The surface covered by this nanobody was a largely hydrophobic patch on a helix-turn-helix family protein from Bacillales, formed by helical segments and their adjoining loops and dotted with polar and charged side chains.

Target sequence: MSNKRENLIILRGEKSRREIAAILEITPQMLGAIERGSRTPSLNLAKKIADLYNKPIDDIFFNLKGNEMCLL

Starting nanobody (VHH): QVQLVESGGGLVQAGGSLRLSCTASGRGFSILSMAWFRQAPGKERDRVSAISWDSGSTWYHDSVKGRFTISRDNAKNTVYLQMNSLKPEDTAVYYCAALTVNHDRGDAVEVYWGQGTQVTVSS

The two are predicted to dock like this:
């Protein structure tokens, strides 16, 4: 099963990893790893990501497809 | 570190009911949410229902609203899916999933999946 978090890639949209990573205070490499699913964020980082995109954590980390979800 | 075990699947006639259960076991984790997904042959895996572990807030896919009810027993780390008024199109492998915090790895947010349980609804 793919661990890729496509919804994160879609939420980032046309913004670069460098731009989003700077806001989150992580490296672009770390953001890429989280998006690809090769690394897991801490709860604190997961909350920052959820806040940045104005989505509940469930919508981001339970959403294996980026084309829906108003989860919770 | 976290294992999810589903049960309760089976063969049922249209209009019938089934209750799925899923228990999370392991050490050093907390549950943020649990959910049920399903995948029918030749189709993508779809989200069916979810429940927030602390608040109990629920979400349902439109195709199951009014027929399916998700619930939880926090003391047993168990989520349930009561499926009523089953239709042939509900036939799928149902997967339990858990969004967790791994306290042994810096509170990493992780998703775990069960192996799936088959639900078959005959006409």
């Amino acid at each position: 099963m793919s661990n890729k978090r496509e919804n994160l890639i879609i939420l980032r949209g046309e913004k670069s990893r460098r731009e989003i990573a700077a806001i989150l205070e992580i490296t672009p490499q770390m953001l890429g790893a989280i998006e690809r699913g090769s690394r897991t964020p801490s709860l604190n980082l997961a909350k920052k990501i959820a806040d940045l995109y104005n989505k509940p954590i469930d919508d981001i980390f339970f959403n294996l497809k980026g084309n829906e979800m108003c989860l919770l | 570190q976290v294992q999810l075990v589903e049960s309760g699947g089976g063969l049922v006639q249209a209009g019938g009911s089934l209750r799925l259960s899923c228990t999370a076991s392991g050490r050093g984790f907390s549950i943020l949410s649990m959910a049920w997904f399903r995948q029918a042959p030749g189709k993508e895996r779809d989200r069916v229902s979810a429940i927030s572990w602390d608040s109990g807030s629920t979400w349902y896919h439109d195709s199951v609203k009014g027929r399916f009810t998700i619930s939880r027993d926090n003391a047993k780390n168990t989520v349930y899916l009561q499926m009523n008024s089953l239709k042939p199109e509900d036939t799928a492998v149902y997967y339990c999933a858990a969004l967790t915090v791994n306290h042994d790895r810096g509170d990493a947010v992780e998703v775990y999946w069960g192996q799936g349980t088959q639900v078959t609804v005959s006409s």

All structures and changes in binding described here were computed, not measured. Residues are numbered sequentially along each chain, without an antibody numbering scheme.

At the start, the binder's S33 and A35 in CDR1 and A97, L99 and V111 in CDR3 surrounded target F62. Binder D107 and V109 paired their backbones with target L43 and P41, while framework W113 lay against target L64. Each design was made from the current lead, initially this nanobody, and compared with it.

What A97S did to predicted binding was strengthen it. This CDR3 position contacted target F62 as either alanine or serine. Serine adds a hydroxyl with little bulk, but no new hydrogen bond to the target appeared, so the contacts did not explain the gain. A97S was carried forward.

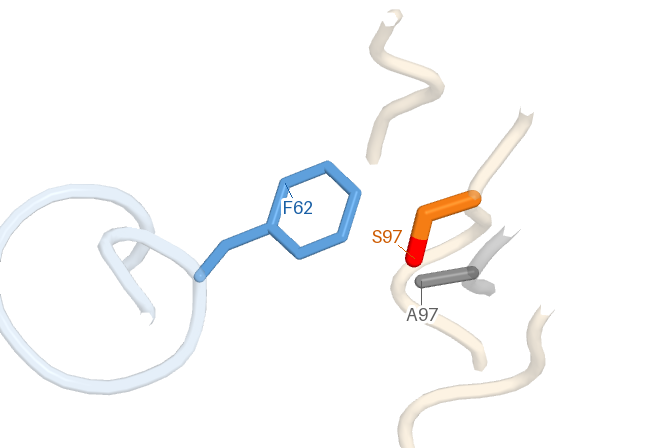
A97S is shown beside target F62, with the old side chain gray, the new one orange and the target blue. Here and below, any dashes link polar atoms that lie close in one sampled model; the text follows the consensus of the predictions, so the two can differ.

For A35G/L99R, the predicted call was greatly reduced binding. Binder A35 had touched target F62, and L99 had rested against target D58, F61 and F62, but the new design had no reliable placement. A charge beside the aromatic rings may have been costly, as may the loss of alanine's methyl group. Neither substitution was kept.

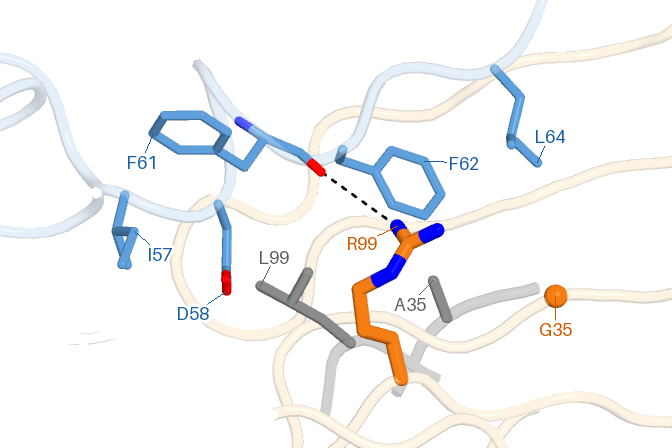
L99R and A35G are shown with target I57, D58, F61, F62 and L64.

What S97I/L99F produced was far weaker predicted binding. Both CDR3 positions had bordered target F62, and with both enlarged no convincing complex formed. Although isoleucine and phenylalanine generally suit aromatic surfaces, there may have been too little room for them. The current lead stood.

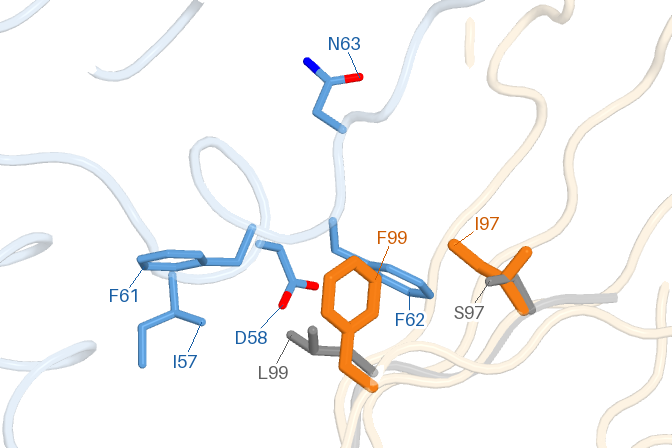
L99F and S97I are laid onto the earlier pose near target D58, F61 and F62.

The predicted effect of S33I/S52I/D107E was to weaken binding. In CDR1, I33 gave up serine's hydrogen bond to target D58 and lay against D58, F62, M69 and L72 on the target. In CDR2, I52 also reached target L72, while binder E107 kept the backbone bond to target L43. A salt bridge from framework D46 to target K65 disappeared. The added hydrophobic contact apparently did not repay the lost polar interactions, and the design was dropped.

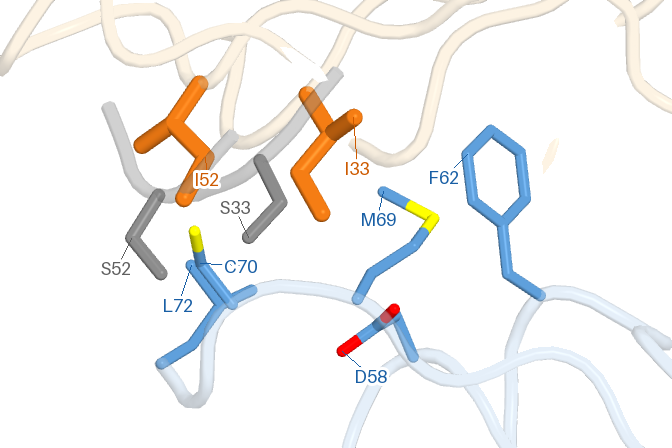
S33I and S52I are shown with target D58, F62, M69 and L72.

With S97A/N102D, the prediction was reduced binding. The restored A97 still met target F62, and CDR3 position 102 made no lasting contact as either residue. Binder F37, V109 and E110 gained contacts with target F62, A46 and T40, respectively, while binder D46 lost its salt bridge. The result agreed with the earlier preference for S97, which stayed, although N102D may have contributed.

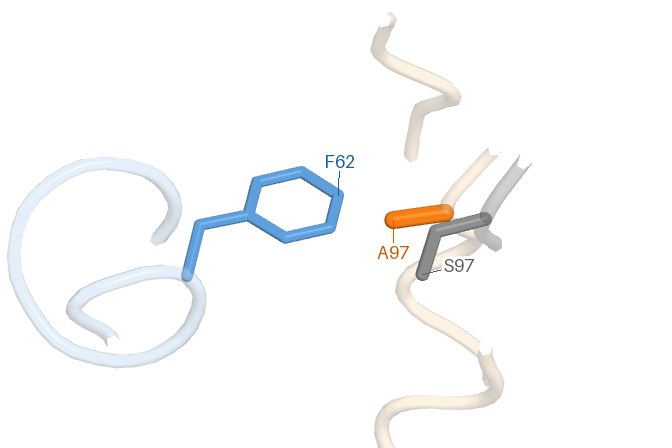
S97A is shown beside target F62.

S52Y/L99F/D107L produced much weaker computed binding. Binder S52 had only grazed target D58, whereas L99 had sat against the target's aromatic pair and D107 had bonded to its backbone. The design could not be positioned reliably and was set aside. Crowding by F99 was again plausible, but could not be separated from the other substitutions.

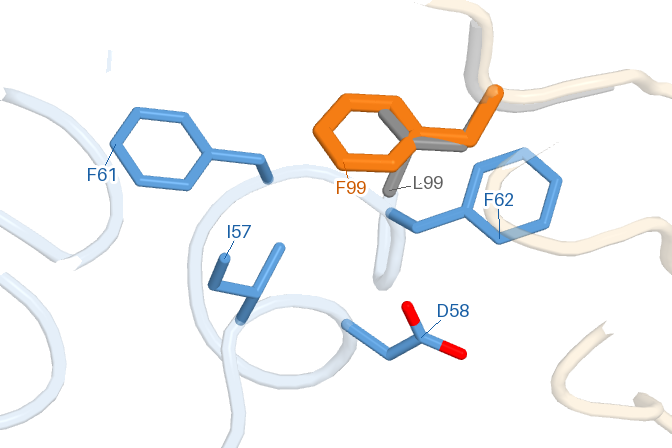
L99F is laid onto the earlier pose beside target I57, D58, F61 and F62.

What D107N/E110F did to modelled binding was weaken it sharply. Binder D107 had held target L43 through its backbone, and E110 had merely brushed target T40, so the old contacts offered little explanation for the lack of a dependable pose. Removing both negative charges may have altered how CDR3 folded. The current lead kept both acidic residues.

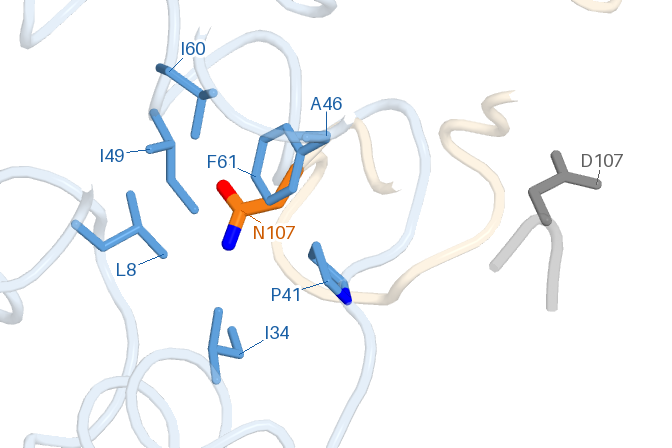
D107N is laid onto the earlier pose, with target residues including P41, A46, I49 and F61.

The predicted call on L99Y/V109L was a large loss of binding. Binder L99 had contacted target F61 and F62, while V109 had bonded to the backbone of target P41 and leaned on L43. No trustworthy arrangement emerged for the new pair, which was discarded. Tyrosine may have been too bulky, or leucine the wrong shape.

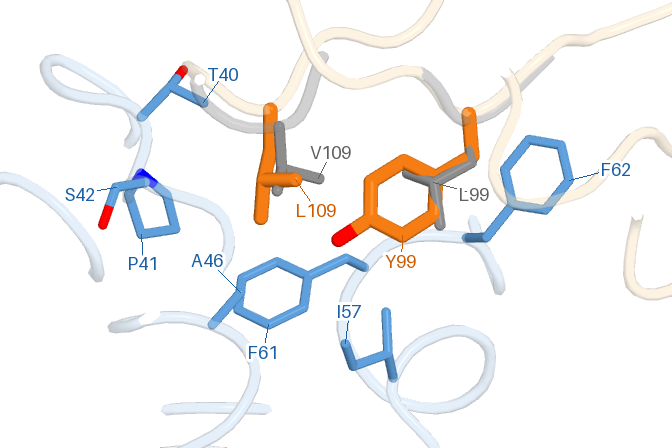
L99Y and V109L are laid onto the earlier pose near target P41, A46, F61 and F62.

What M34L/V109H yielded was far lower predicted affinity. CDR1 residue M34 had scarcely reached target F62, whereas binder V109 had sat directly against target L43. A polar ring at that hydrophobic contact could explain why the pose became uncertain, though M34L might also have disturbed the nanobody's core. Neither was retained.

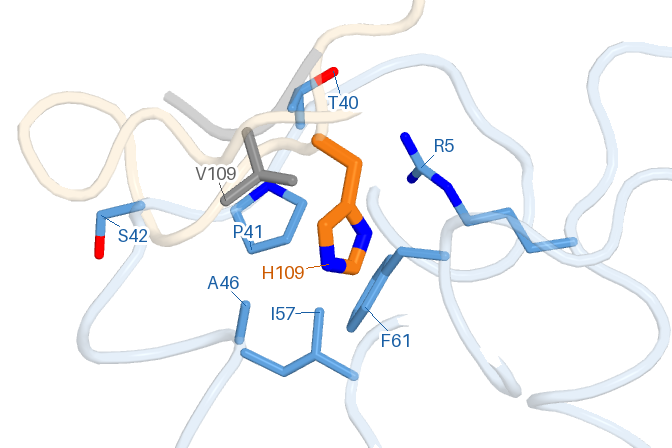
V109H is laid onto the earlier pose near target T40, P41, A46 and F61.

S33T/D107N/A108D weakened predicted binding severely. Binder T33 preserved the hydrogen bond to target D58, N107 preserved the backbone bond to target L43, and D108 added a hydrogen bond to target T40, which alanine had only skimmed. However, the pose shifted and binder D46 lost its salt bridge to target K65. The local contacts looked reasonable and did not account for so large a drop. The current lead was unchanged.

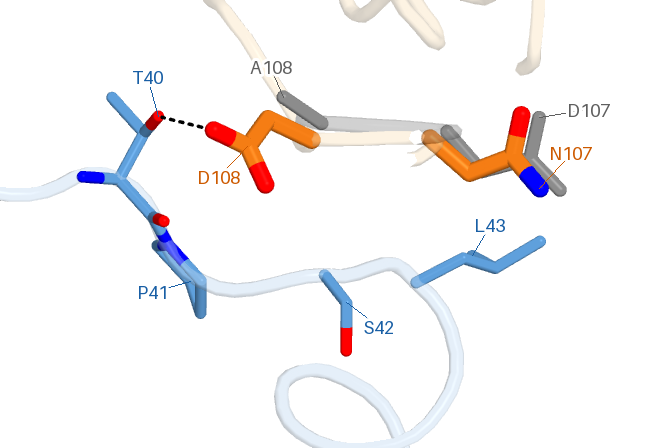
A108D and D107N are shown with target T40, P41, S42 and L43.

For S97D/E110V/V111L, the prediction was heavily reduced binding. Binder S97 and V111 had both flanked target F62, with E110 at the fringe near target T40. No credible pose remained. Burying aspartate against an aromatic ring was one likely cost, and the longer L111 another possibility. The design went no further.

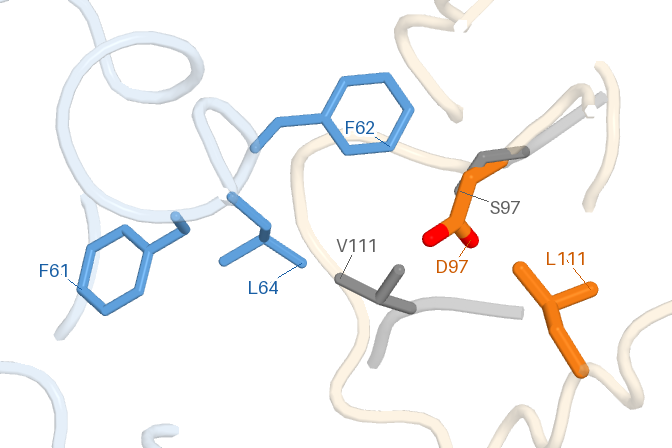
V111L and S97D are laid onto the earlier pose beside target F61, F62 and L64.

What S52K/V109I produced was tighter predicted binding. In CDR2, K52 formed a salt bridge with target D58, which serine had hardly reached. In CDR3, I109 kept valine's backbone bond to target P41 and its contact with L43, and added a backbone hydrogen bond to target T40 and packing against target P41, A46 and F61. Isoleucine retains valine's branching near the backbone and may have filled this hydrophobic space more completely, though neither substitution was tested alone. Despite losing the contacts of framework R45 and D46 with target L64 and K65, this design became the current lead.

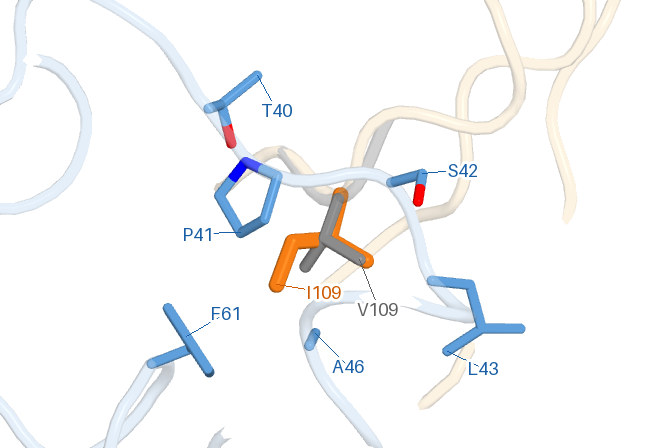
V109I is shown with target T40, P41, L43, A46 and F61.

The modelled effect of A35G/I109E was to weaken binding greatly. It removed the binder methyl group beside target F62 and put a carboxylate where I109 had nestled among target P41, L43, A46 and F61. The complex could no longer be placed with confidence, plausibly because both hydrophobic contacts suffered. A35 and I109 stayed.

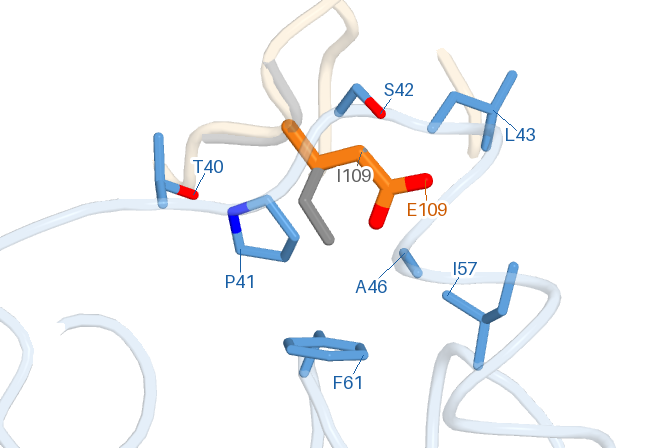
I109E is laid onto the earlier pose near target P41, L43, A46 and F61.

For A50S/S57T/A108L, the predicted call was enhanced binding. CDR2 positions 50 and 57 had no persistent target contact before or after. In CDR3, L108 settled against target T40 and S42, a loop that alanine had only brushed, while binder I109 lost contact with target A46. Leucine's longer reach was the most visible explanation, but indirect effects from CDR2 remained possible. All three substitutions entered the current lead.

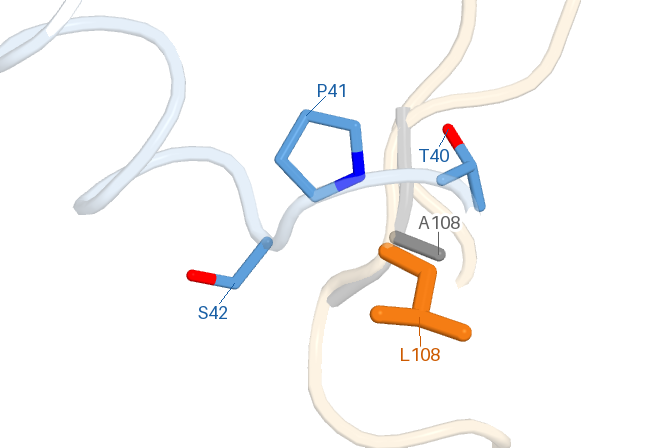
A108L is shown with target T40, P41 and S42.

L108V/I109L/V111Y gave much weaker predicted binding. Binder V108 no longer reached target S42, and L109 lost the hydrogen bond to target T40 and the packing against P41, though it kept the backbone pairing. Binder Y111 gained a hydrogen bond to the backbone of target F61 and spread across F61, F62 and L64. A poorer fit along the target's T40 to S42 loop may have outweighed those gains, or tyrosine may have introduced strain. None was adopted.

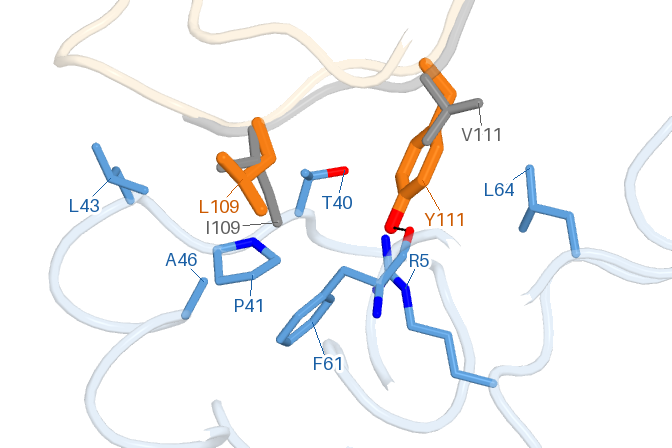
I109L and V111Y are shown with target T40, P41, L43, F61 and L64.

What K52R/G106L did to predicted binding was leave it about as it was. In the current lead, K52 now made only glancing contact with target D58, and arginine did the same. CDR3 position 106 stayed at the margin of target S42 as either residue. Elsewhere, binder I109 regained target A46 and binder L99 lost target F61. Both substituted sites seemed peripheral, and the current lead was retained.

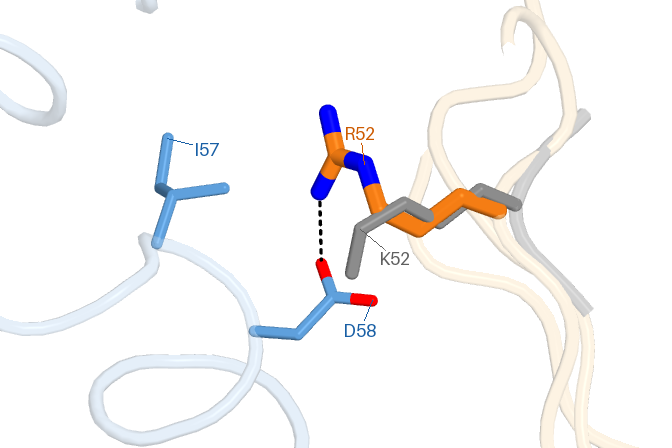
K52R is shown with target I57 and D58.

With S33G, the computed verdict was reduced binding. Glycine removed the CDR1 hydrogen bond to target D58 and most of that position's contact with target F62, although binder I109 recovered target A46. This single substitution suggested that serine's small polar side chain mattered, with added backbone flexibility another possible cost. S33 was kept.

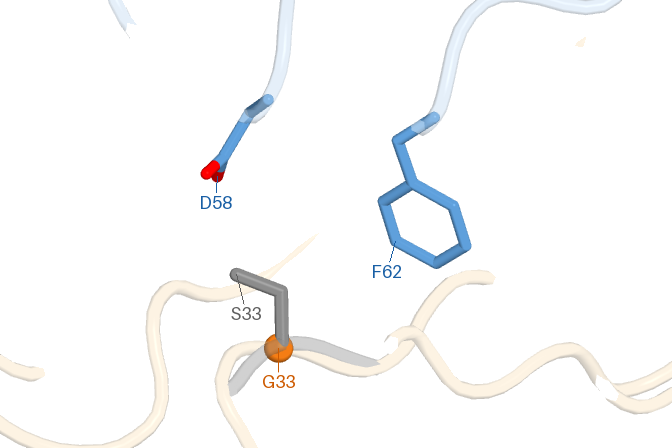
S33G is shown with target D58 and F62.

The best design overall carried A50S/S52K/S57T/A97S/A108L/V109I. It was predicted to bind far better than the starting nanobody, with moderate confidence in the modelled interface.

Final sequence: QVQLVESGGGLVQAGGSLRLSCTASGRGFSILSMAWFRQAPGKERDRVSSIKWDSGTTWYHDSVKGRFTISRDNAKNTVYLQMNSLKPEDTAVYYCSALTVNHDRGDLIEVYWGQGTQVTVSS

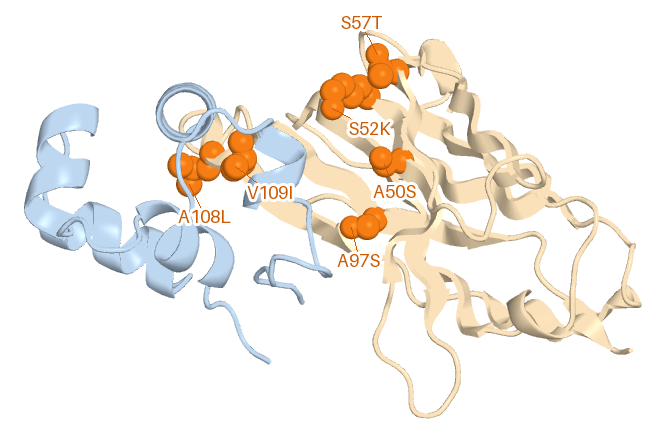
The whole final complex is shown with the target pale blue, the binder pale orange and the side chains that differ from the start as orange spheres.

The predictions favored a close-fitting enclosure for target F62, made from small binder residues S33, A35 and S97 and aliphatic L99 and V111, with S33 also hydrogen bonding to target D58. Along target T40 to L43, they favored backbone pairing through binder positions 107 and 109, supported by hydrophobic L108 and I109, with binder L32 and V101 covering target L43. Framework F37, R45 and W113 covered target L64, and framework D46 paired with target K65. Lysine or arginine appeared acceptable at binder position 52, although its salt bridge did not persist.

The predictions disfavored designs with glycine or isoleucine at binder position 33, glycine at 35, bulk or charge at 97, aromatics or arginine at 99, leucine, histidine or glutamate at 109, or larger residues at 111. Every design replacing D107 or E110 also fared worse. Only the serines at 33 and 97 were tested in isolation, so the other preferences rested on combined substitutions. Overall, the models favored compact side chains around target F62 and well-shaped aliphatic ones along the target's T40 to L43 stretch.